Client: The target is a TonB-like protein from Flavobacterium, possibly a single domain of it, with this sequence: MKKLIFFILLFSVTFGQNKKEVTKEEKIYNQNELDETAHYIDGKDLLYAKIYRNYKNPTALEKNDITRCSIAISFTIEKNGKISNLKSIRDCGLGSGEEAIRVLKSIKGWKPGRIKNKAVRSSYIISIHLRNLE

The starting design is a 64-residue minibinder: MRFKIVTEKEFKEILKELAKKNPKKAEKYRELFEEMKEENLFGDDPVVIPFEDGWLFVVRRLND

Predicted complex (target, then binder):
């Protein structure tokens, strides 16, 4: 009877320890799941001003006559306000996504999103739209 | 680069003044603004317009 019950009990104890050995990453929430959205401390207007002032068009875009480029970067805002997992989800290549990531890494002052007043990890997306009117 | 945070109404007034000197360029800025509004992933994201004379206008969105 016996043997199956013992087997299950033994593996249950082992699973408990294995769960601790297998690090479980905490959930990353979407902004629409939060009671309070993650945000830059000084608001979106100043955030975007800072991004665009610091974004340097890669020379390769100009050399290839790319006059319009829309870039989207996703990243995680951690419970302590640091950012991680920066990924270009749309760019024009030629360094355009990498430059956006460089700029975002330089920005401090993120506040985490919250559920029931508790800081959580959340996904955030920034768009940069490069346009040459000339 | 210098920047200024403006409302959509204020930006349209800026374009109205530009149009007195350069209506063709003012129309290009207006078209750019509308295009970028439609390209924003989120409707409350500001639209950022590199403008003449080294200005950067951060056009905040009005809550509808």
């Amino acid at each position: 009877m016996k043997k199956l019950i013992f087997f299950i009990l033994l593996f249950s104890v082992t699973f408990g320890q294995n769960k601790k050995e297998v690090t479980k990453e905490e959930k990353i929430y979407n902004q629409n799941e939060l009671d309070e959205t993650a945000h830059y401390i000084d608001g979106k207007d100043l955030l975007y001003a800072k991004i665009y002032r610091n974004y340097k068009n890669p020379t390769a875009l100009e050399k290839n006559d790319i006059t319009r480029c829309s870039i989207a970067i996703s990243f995680t805002i951690e419970k302590n306000g640091k950012i991680s997992n920066l990924k270009s989800i749309r760019d024009c290549g030629l360094g355009s996504g990498e430059e956006a990531i460089r700029v975002l890494k330089s920005i401090k002052g993120w506040k985490p999103g919250r559920i029931k007043n508790k800081a959580v990890r959340s996904s955030y997306i920034i768009s940069i739209h490069l346009r040459n009117l000339e | 680069m210098r920047f200024k945070i403006v409302t959509e109404k204020e930006f349209k007034e800026i374009l109205k003044e530009l149009a007195k000197k350069n209506p063709k360029k003012a129309e290009k800025y207006r078209e750019l603004f509308e295009e970028m509004k439609e390209e924003n992933l989120f409707g409350d994201d500001p639209v950022v317009i590199p403008f003449e004379d080294g200005w950067l206008f951060v056009v905040r969105r009005l809550n509808d």

Consultant: All the structures and changes in binding here are computed, not measured.

Client: What does M36I do?

Consultant: The binder's Met36, in its second helix, rests against the target's His129. With the substitution, the modelled interaction gets stronger. Ile36 keeps that contact, although the binder's Leu41 loses touch with the target's Ile125. A branched, less flexible side chain may fit here at a smaller cost in motion. This mutant becomes the parent sequence.

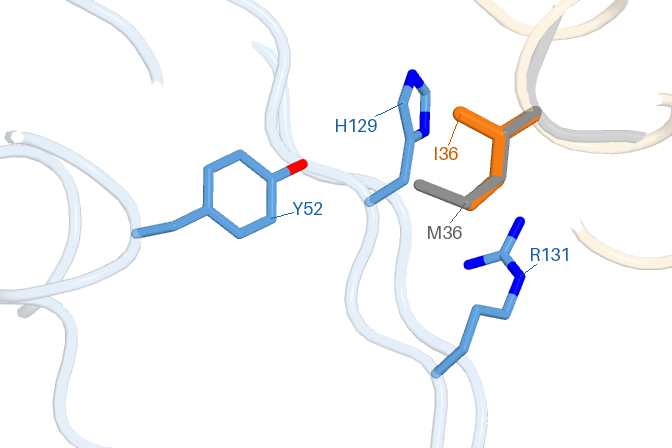
M36I near the target's Tyr52, His129 and Arg131, with the old side chain in gray, the new one in orange and target residues in blue. Here and below, any dashes link polar atoms that lie close in one sampled model; the text goes by what most predictions agree on, which may be fewer bonds.

Client: What about E39Y/D44G?

Consultant: Glu39, in the same helix, hydrogen-bonds to the target's Ser70 and forms a salt bridge with its Arg131, while the binder's loop residue Asp44 pairs with the target's Lys44. The mutant is predicted to weaken binding. Tyr39 leans on His129 instead, and Gly44 hardly reaches Lys44. Removing acids that face positive charges is the likely cost, though their shares can't be separated.

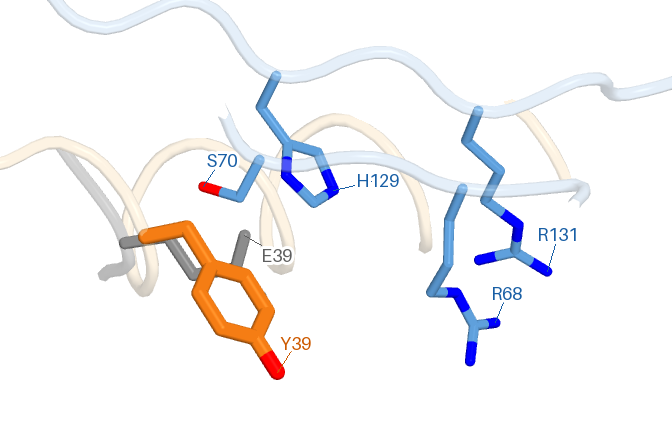
E39Y with the target's Arg68, Ser70, His129 and Arg131.

Client: And L62K?

Consultant: Leu62 lies in a binder loop and has no lasting contact with the target. The modelled interaction gets much weaker. Lys62 makes no steady contact either, but the binder's Phe3 and Ile5 come away from the target's Leu46, and its Leu32 from the target's Leu133. The effect seems indirect, and the contacts don't reveal its cause.

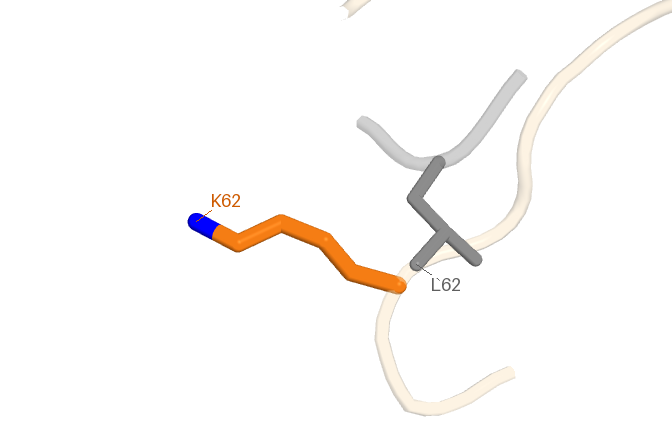
L62K, with no target residue close enough to be drawn.

Client: How does I5D/L56E fare?

Consultant: Both sit on binder strands, Ile5 against the target's Asp45 and Leu46, and Leu56 against its Tyr52. Predicted binding weakens sharply. Asp5 puts a negative charge beside the target's Asp45, and Glu56 only grazes Tyr52. Charge repulsion and lost hydrophobic contact could both contribute.

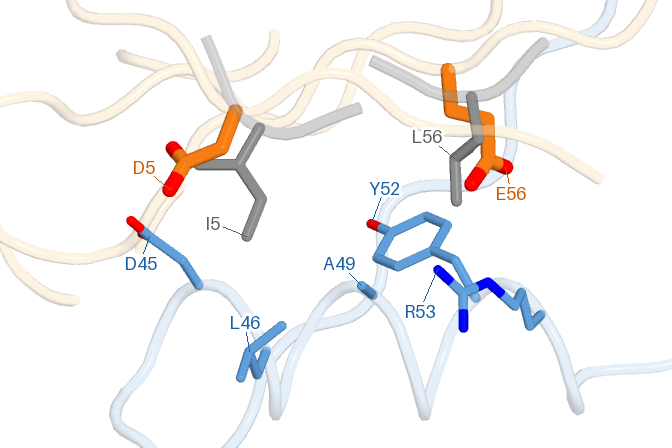
I5D/L56E with the target's Asp45, Leu46, Ala49, Tyr52 and Arg53.

Client: What happens with T7S/P46D?

Consultant: Both are in binder loops. Thr7 has no regular partner on the target, whereas Pro46 nestles against the target's Lys44 and Tyr48. The modelled interaction gets far weaker, and the binder can't be placed reliably, so there are no new contacts to read. I suspect the loss of proline, but this pair doesn't isolate it.

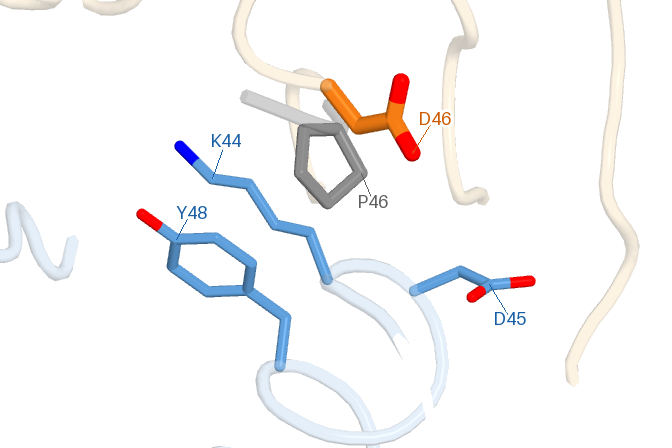
P46D with the target's Lys44, Asp45 and Tyr48.

Client: And P46L by itself?

Consultant: It replaces the same ring against Lys44 and Tyr48 with a larger hydrophobic side chain. This is predicted to weaken binding greatly, again leaving the binder's position uncertain. Hydrophobicity alone seems insufficient. Proline's compact shape, or its restraint on the loop backbone, probably matters.

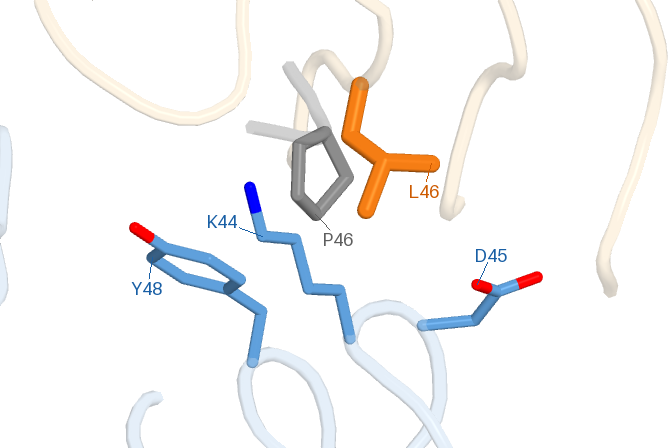
P46L with the target's Lys44, Asp45 and Tyr48.

Client: What comes of I36M/D45E?

Consultant: Ile36 touches the target's His129. The binder's Asp45, in a loop, forms a salt bridge with the target's Lys44 and a hydrogen bond with its Tyr48. The modelled interaction gets much weaker. Met36 shifts to Arg131, and the longer Glu45 bonds to the target's Tyr48 and Ser127 but gives up Lys44. The binder's Asn40 also loses its hydrogen bond to His129. Keeping the charge doesn't preserve the pairing, though either substitution could be responsible for the decline.

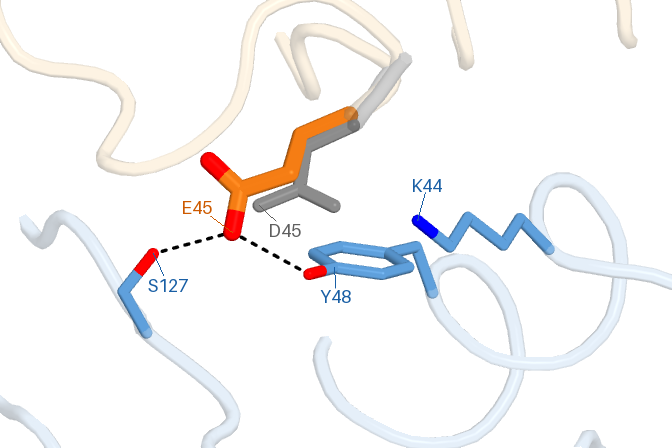
D45E with the target's Lys44, Tyr48 and Ser127.

Client: How about I36S/L56W?

Consultant: These residues meet the target's His129 and Tyr52, respectively. The prediction is a large loss of binding strength. Little Ser36 merely brushes Arg131. Trp56 still meets Tyr52, but the binder's Phe3 trades the target's Leu46 for Tyr52. Serine may leave a gap, and tryptophan may crowd its neighbors.

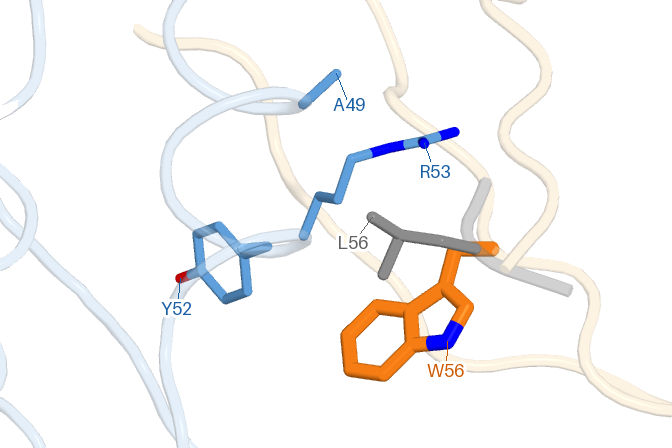
L56W with the target's Ala49, Tyr52 and Arg53.

Client: What does K9E/L32F do?

Consultant: Lys9, in the binder's first helix, has no steady target contact. Leu32, in the second, lies against the target's Arg131 and Leu133. The pair is predicted to strengthen binding. Glu9 also stays clear, while Phe32 keeps both partners and adds the target's Asn132. The binder's Lys25 and Lys28 now reach Leu133, although Lys28 also nears the target's like-charged Arg68. The broad ring plausibly covers this loop better, but the charge reversal may help too. Both substitutions join the parent sequence.

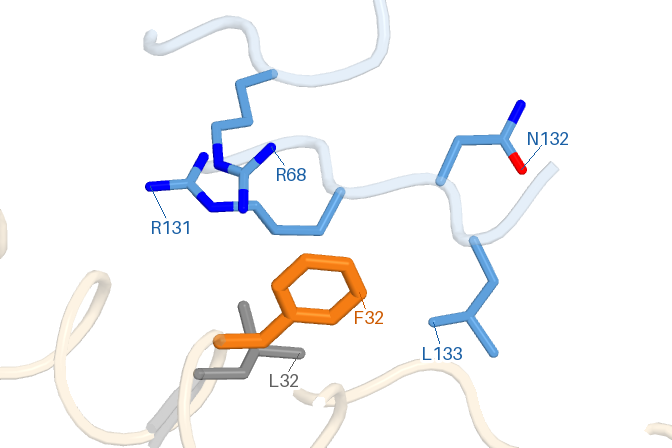
L32F with the target's Arg68, Arg131, Asn132 and Leu133.

Client: And F42N?

Consultant: Phe42, in a binder loop, only skims the target's Lys44 and Ile125. The modelled interaction is essentially unchanged. Asn42 just brushes Lys44, so the ring probably contributes little at the interface. The parent sequence keeps Phe42.

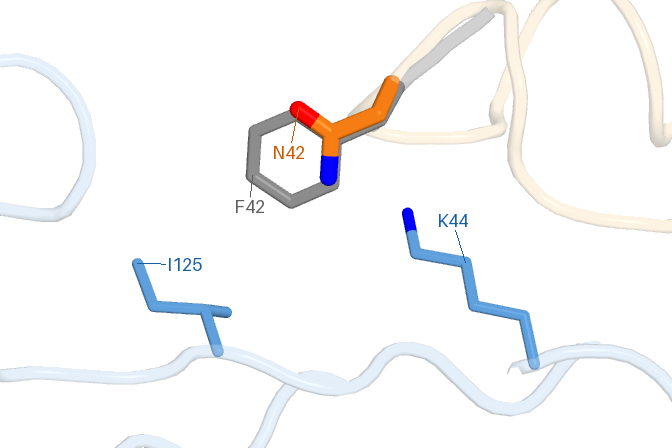
F42N with the target's Lys44 and Ile125.

Client: What about E39A/N40H?

Consultant: In the current parent sequence, Glu39 hydrogen-bonds to the target's Ser70 and His129 and pairs with its Arg131. Asn40, in the following loop, also bonds to His129. Here the modelled interaction gets weaker. His40 retains that bond, but Ala39 scarcely reaches His129, and the binder's Leu41 leaves the target's Ser127. Losing glutamate's polar network is the likelier cause, though it isn't isolated.

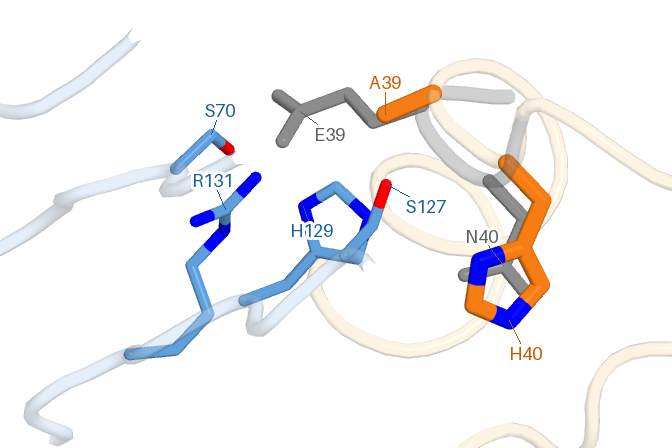
E39A/N40H with the target's Ser70, Ser127, His129 and Arg131.

Client: How does I36S/N40Q compare?

Consultant: Ile36 now touches both His129 and Arg131 on the target, and Asn40 has its bond to His129. This mutant is predicted to weaken binding. Ser36 keeps only His129, and Gln40 loses the hydrogen bond, lying loosely by Ser127. The binder's Glu31 gains a salt bridge to Arg131 and its Glu35 a bond to His129, but these apparently don't make up for the losses.

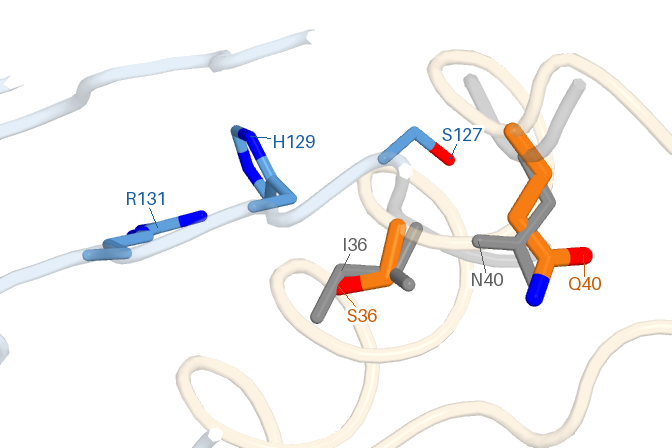
I36S/N40Q with the target's Ser127, His129 and Arg131.

Client: What happens with Y29F?

Consultant: Tyr29, in the binder's second helix, sits against the target's Leu133. Predicted binding stays about the same. Phe29 makes the same contact, which suggests that the ring does the work and the hydroxyl is dispensable. Tyr29 stays in the parent sequence.

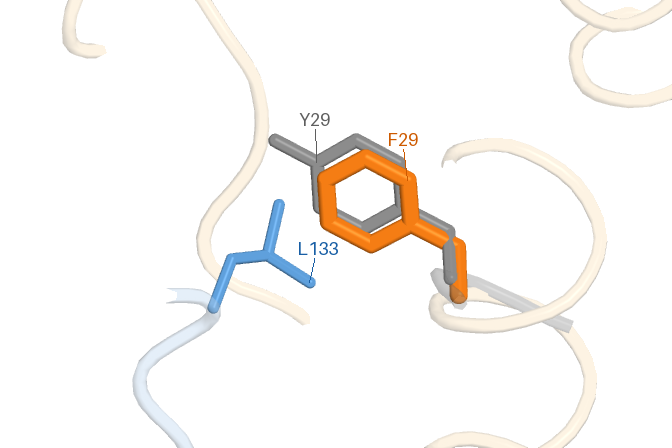
Y29F with the target's Leu133.

Client: And I36M alone?

Consultant: That puts the starting residue back where Ile36 spans the target's His129 and Arg131. The modelled interaction gets far weaker. Met36 touches only His129, and the binder's Lys25 and Lys28 withdraw from Leu133. Both direct comparisons favor isoleucine over methionine, perhaps because its shape seats this helix better against the target.

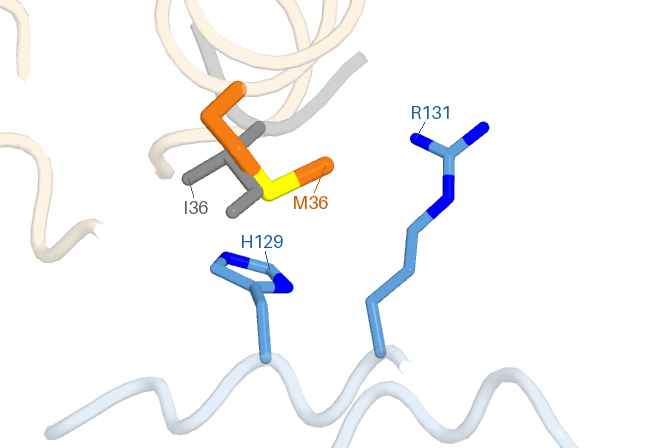
I36M with the target's His129 and Arg131.

Client: What comes of L41T/V58Y?

Consultant: The binder's loop residue Leu41 covers the target's Ile125 and Ser127, and Val58, on the third strand, fits against the target's Asp45 and Ala49. The pair is predicted to weaken binding severely, and no dependable bound arrangement emerges. Threonine may be too short and polar, or tyrosine too bulky for a spot facing the target's helix, but there are no contacts to check this against.

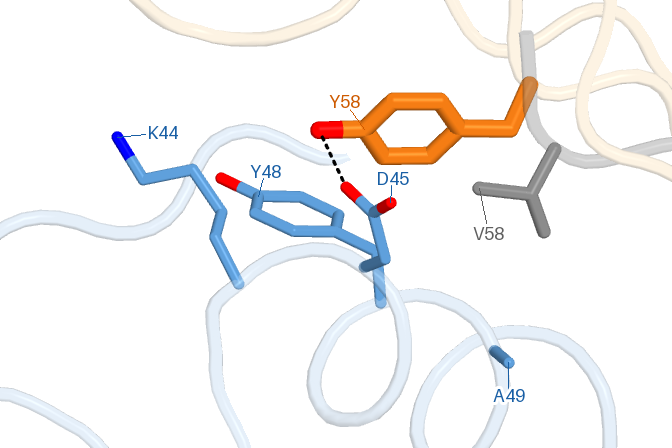
V58Y with the target's Lys44, Asp45, Tyr48 and Ala49.

Client: How about K24E/P50Q?

Consultant: Neither Lys24, in the binder's second helix, nor Pro50, on its second strand, is in steady contact with the target. The modelled interaction gets stronger. The new residues make no lasting contact either, but the binder's Met1 settles against the target's Arg53, its Asp45 against Tyr48, and its Glu52 against Leu133. A shift in the strand or a more favorable overall charge might be behind this, though the contacts don't settle it. Both substitutions are carried into the parent sequence.

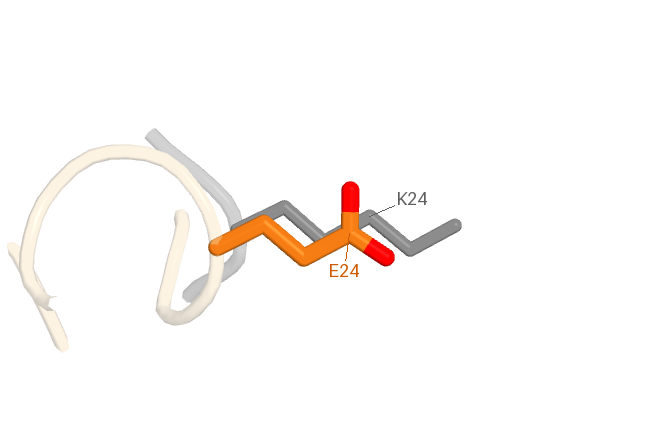
K24E, with no target residue near enough to be drawn.

Client: What does K25F/L56V do?

Consultant: Lys25, in the second helix, touches the target's Leu133, and Leu56 touches its Tyr52. Predicted binding falls steeply, and the model no longer places the binder with confidence. Valine may fall short of Tyr52, or phenylalanine may disturb the fit near Leu133. Every Leu56 replacement so far comes with a second substitution, so its own role remains uncertain.

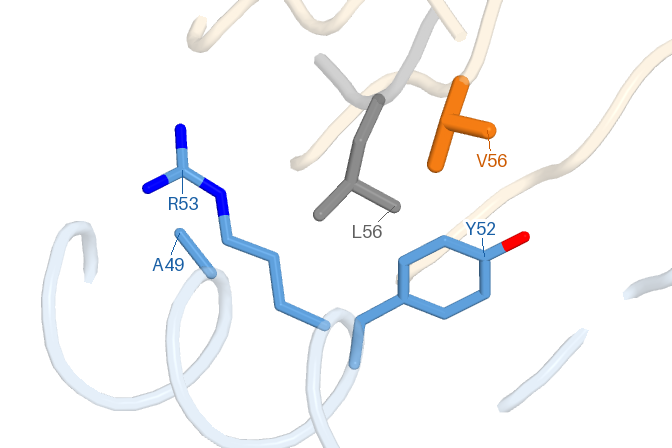
L56V with the target's Ala49, Tyr52 and Arg53.

Client: And F3V/E39P?

Consultant: Phe3, on the binder's first strand, spreads across the target's Leu46, Ala49 and Arg53, while Glu39 engages its Ser70 and Arg131. The modelled interaction becomes much weaker. Val3 only just reaches Ala49, and Pro39 has no steady partner. The mutant probably suffers on both sides of the interface, and proline may also distort the helix.

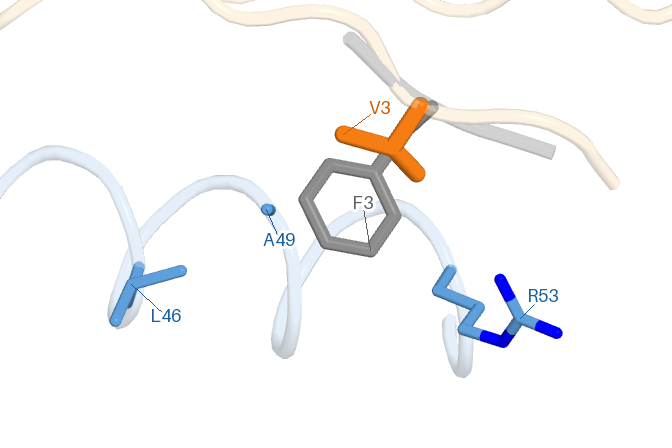
F3V with the target's Leu46, Ala49 and Arg53.

Client: What about L41M/V48I?

Consultant: Leu41 rests on the target's Ile125 and Ser127, and Val48, on the binder's second strand, meets the target's Tyr48 and Tyr52. These substitutions are predicted to weaken binding. Ile48 keeps both tyrosines, but Met41 loses its hold on the target, and the binder's Ile5 leaves the target's Leu46. Flexible methionine may fit poorly, or the extra bulk of isoleucine may nudge the sheet.

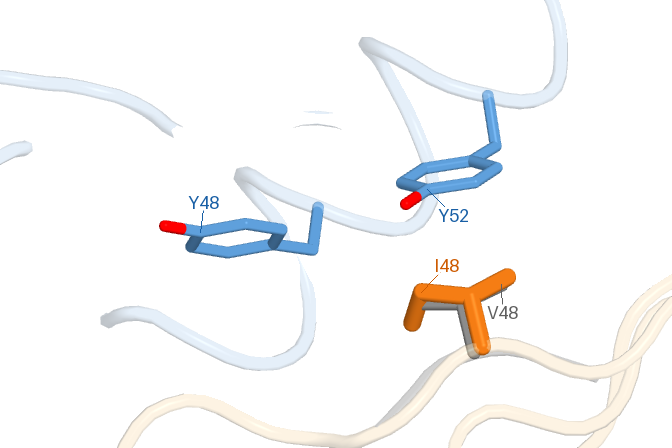
V48I with the target's Tyr48 and Tyr52.

Client: Which design comes out best overall?

Consultant: The one carrying K9E/K24E/L32F/M36I/P50Q. It is predicted to bind much more strongly than the starting design, with a confidently modelled interface. Its sequence is: MRFKIVTEEEFKEILKELAKKNPEKAEKYREFFEEIKEENLFGDDPVVIQFEDGWLFVVRRLND

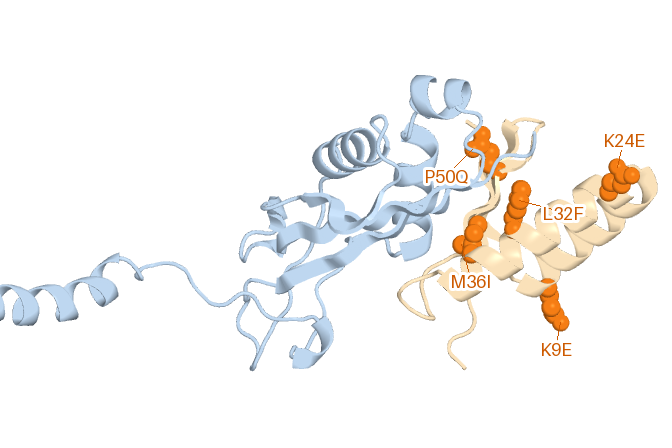
The final complex, with the target in pale blue, the binder in pale orange and side chains that differ from the start as orange spheres.

Client: So what does this target want from a binder?

Consultant: Along the target's helix, the predictions favor closely fitted hydrophobic side chains. The binder's Phe3, Ile5, Val48, Leu56 and Val58 cover the target's Leu46, Ala49 and two tyrosines, and Pro46 sits against its Lys44 and Tyr48. Complementary charges border this patch: the binder's Asp44 and Asp45 face the target's Lys44, and its Arg60 faces the target's Asp45.

On the target's strands and adjoining loop, they favor branched Ile36 against His129 and Arg131, Leu41 over Ile125 and Ser127, and aromatic rings at binder positions 29 and 32 near Leu133. The binder's acidic Glu35 and Glu39 answer the target's Arg68 and Arg131, and its Asn40 hydrogen-bonds to His129. Position 42 tolerates a smaller polar residue.

The clearest things to avoid are methionine at binder position 36, replacing Pro46, and lysine at 62, even though that position lies off the interface. With less certainty, because the substitutions come in pairs, the predictions also disfavor removing the acid at 39, putting acids on the hydrophobic strand face, and resizing the side chains that fit against the target's helix.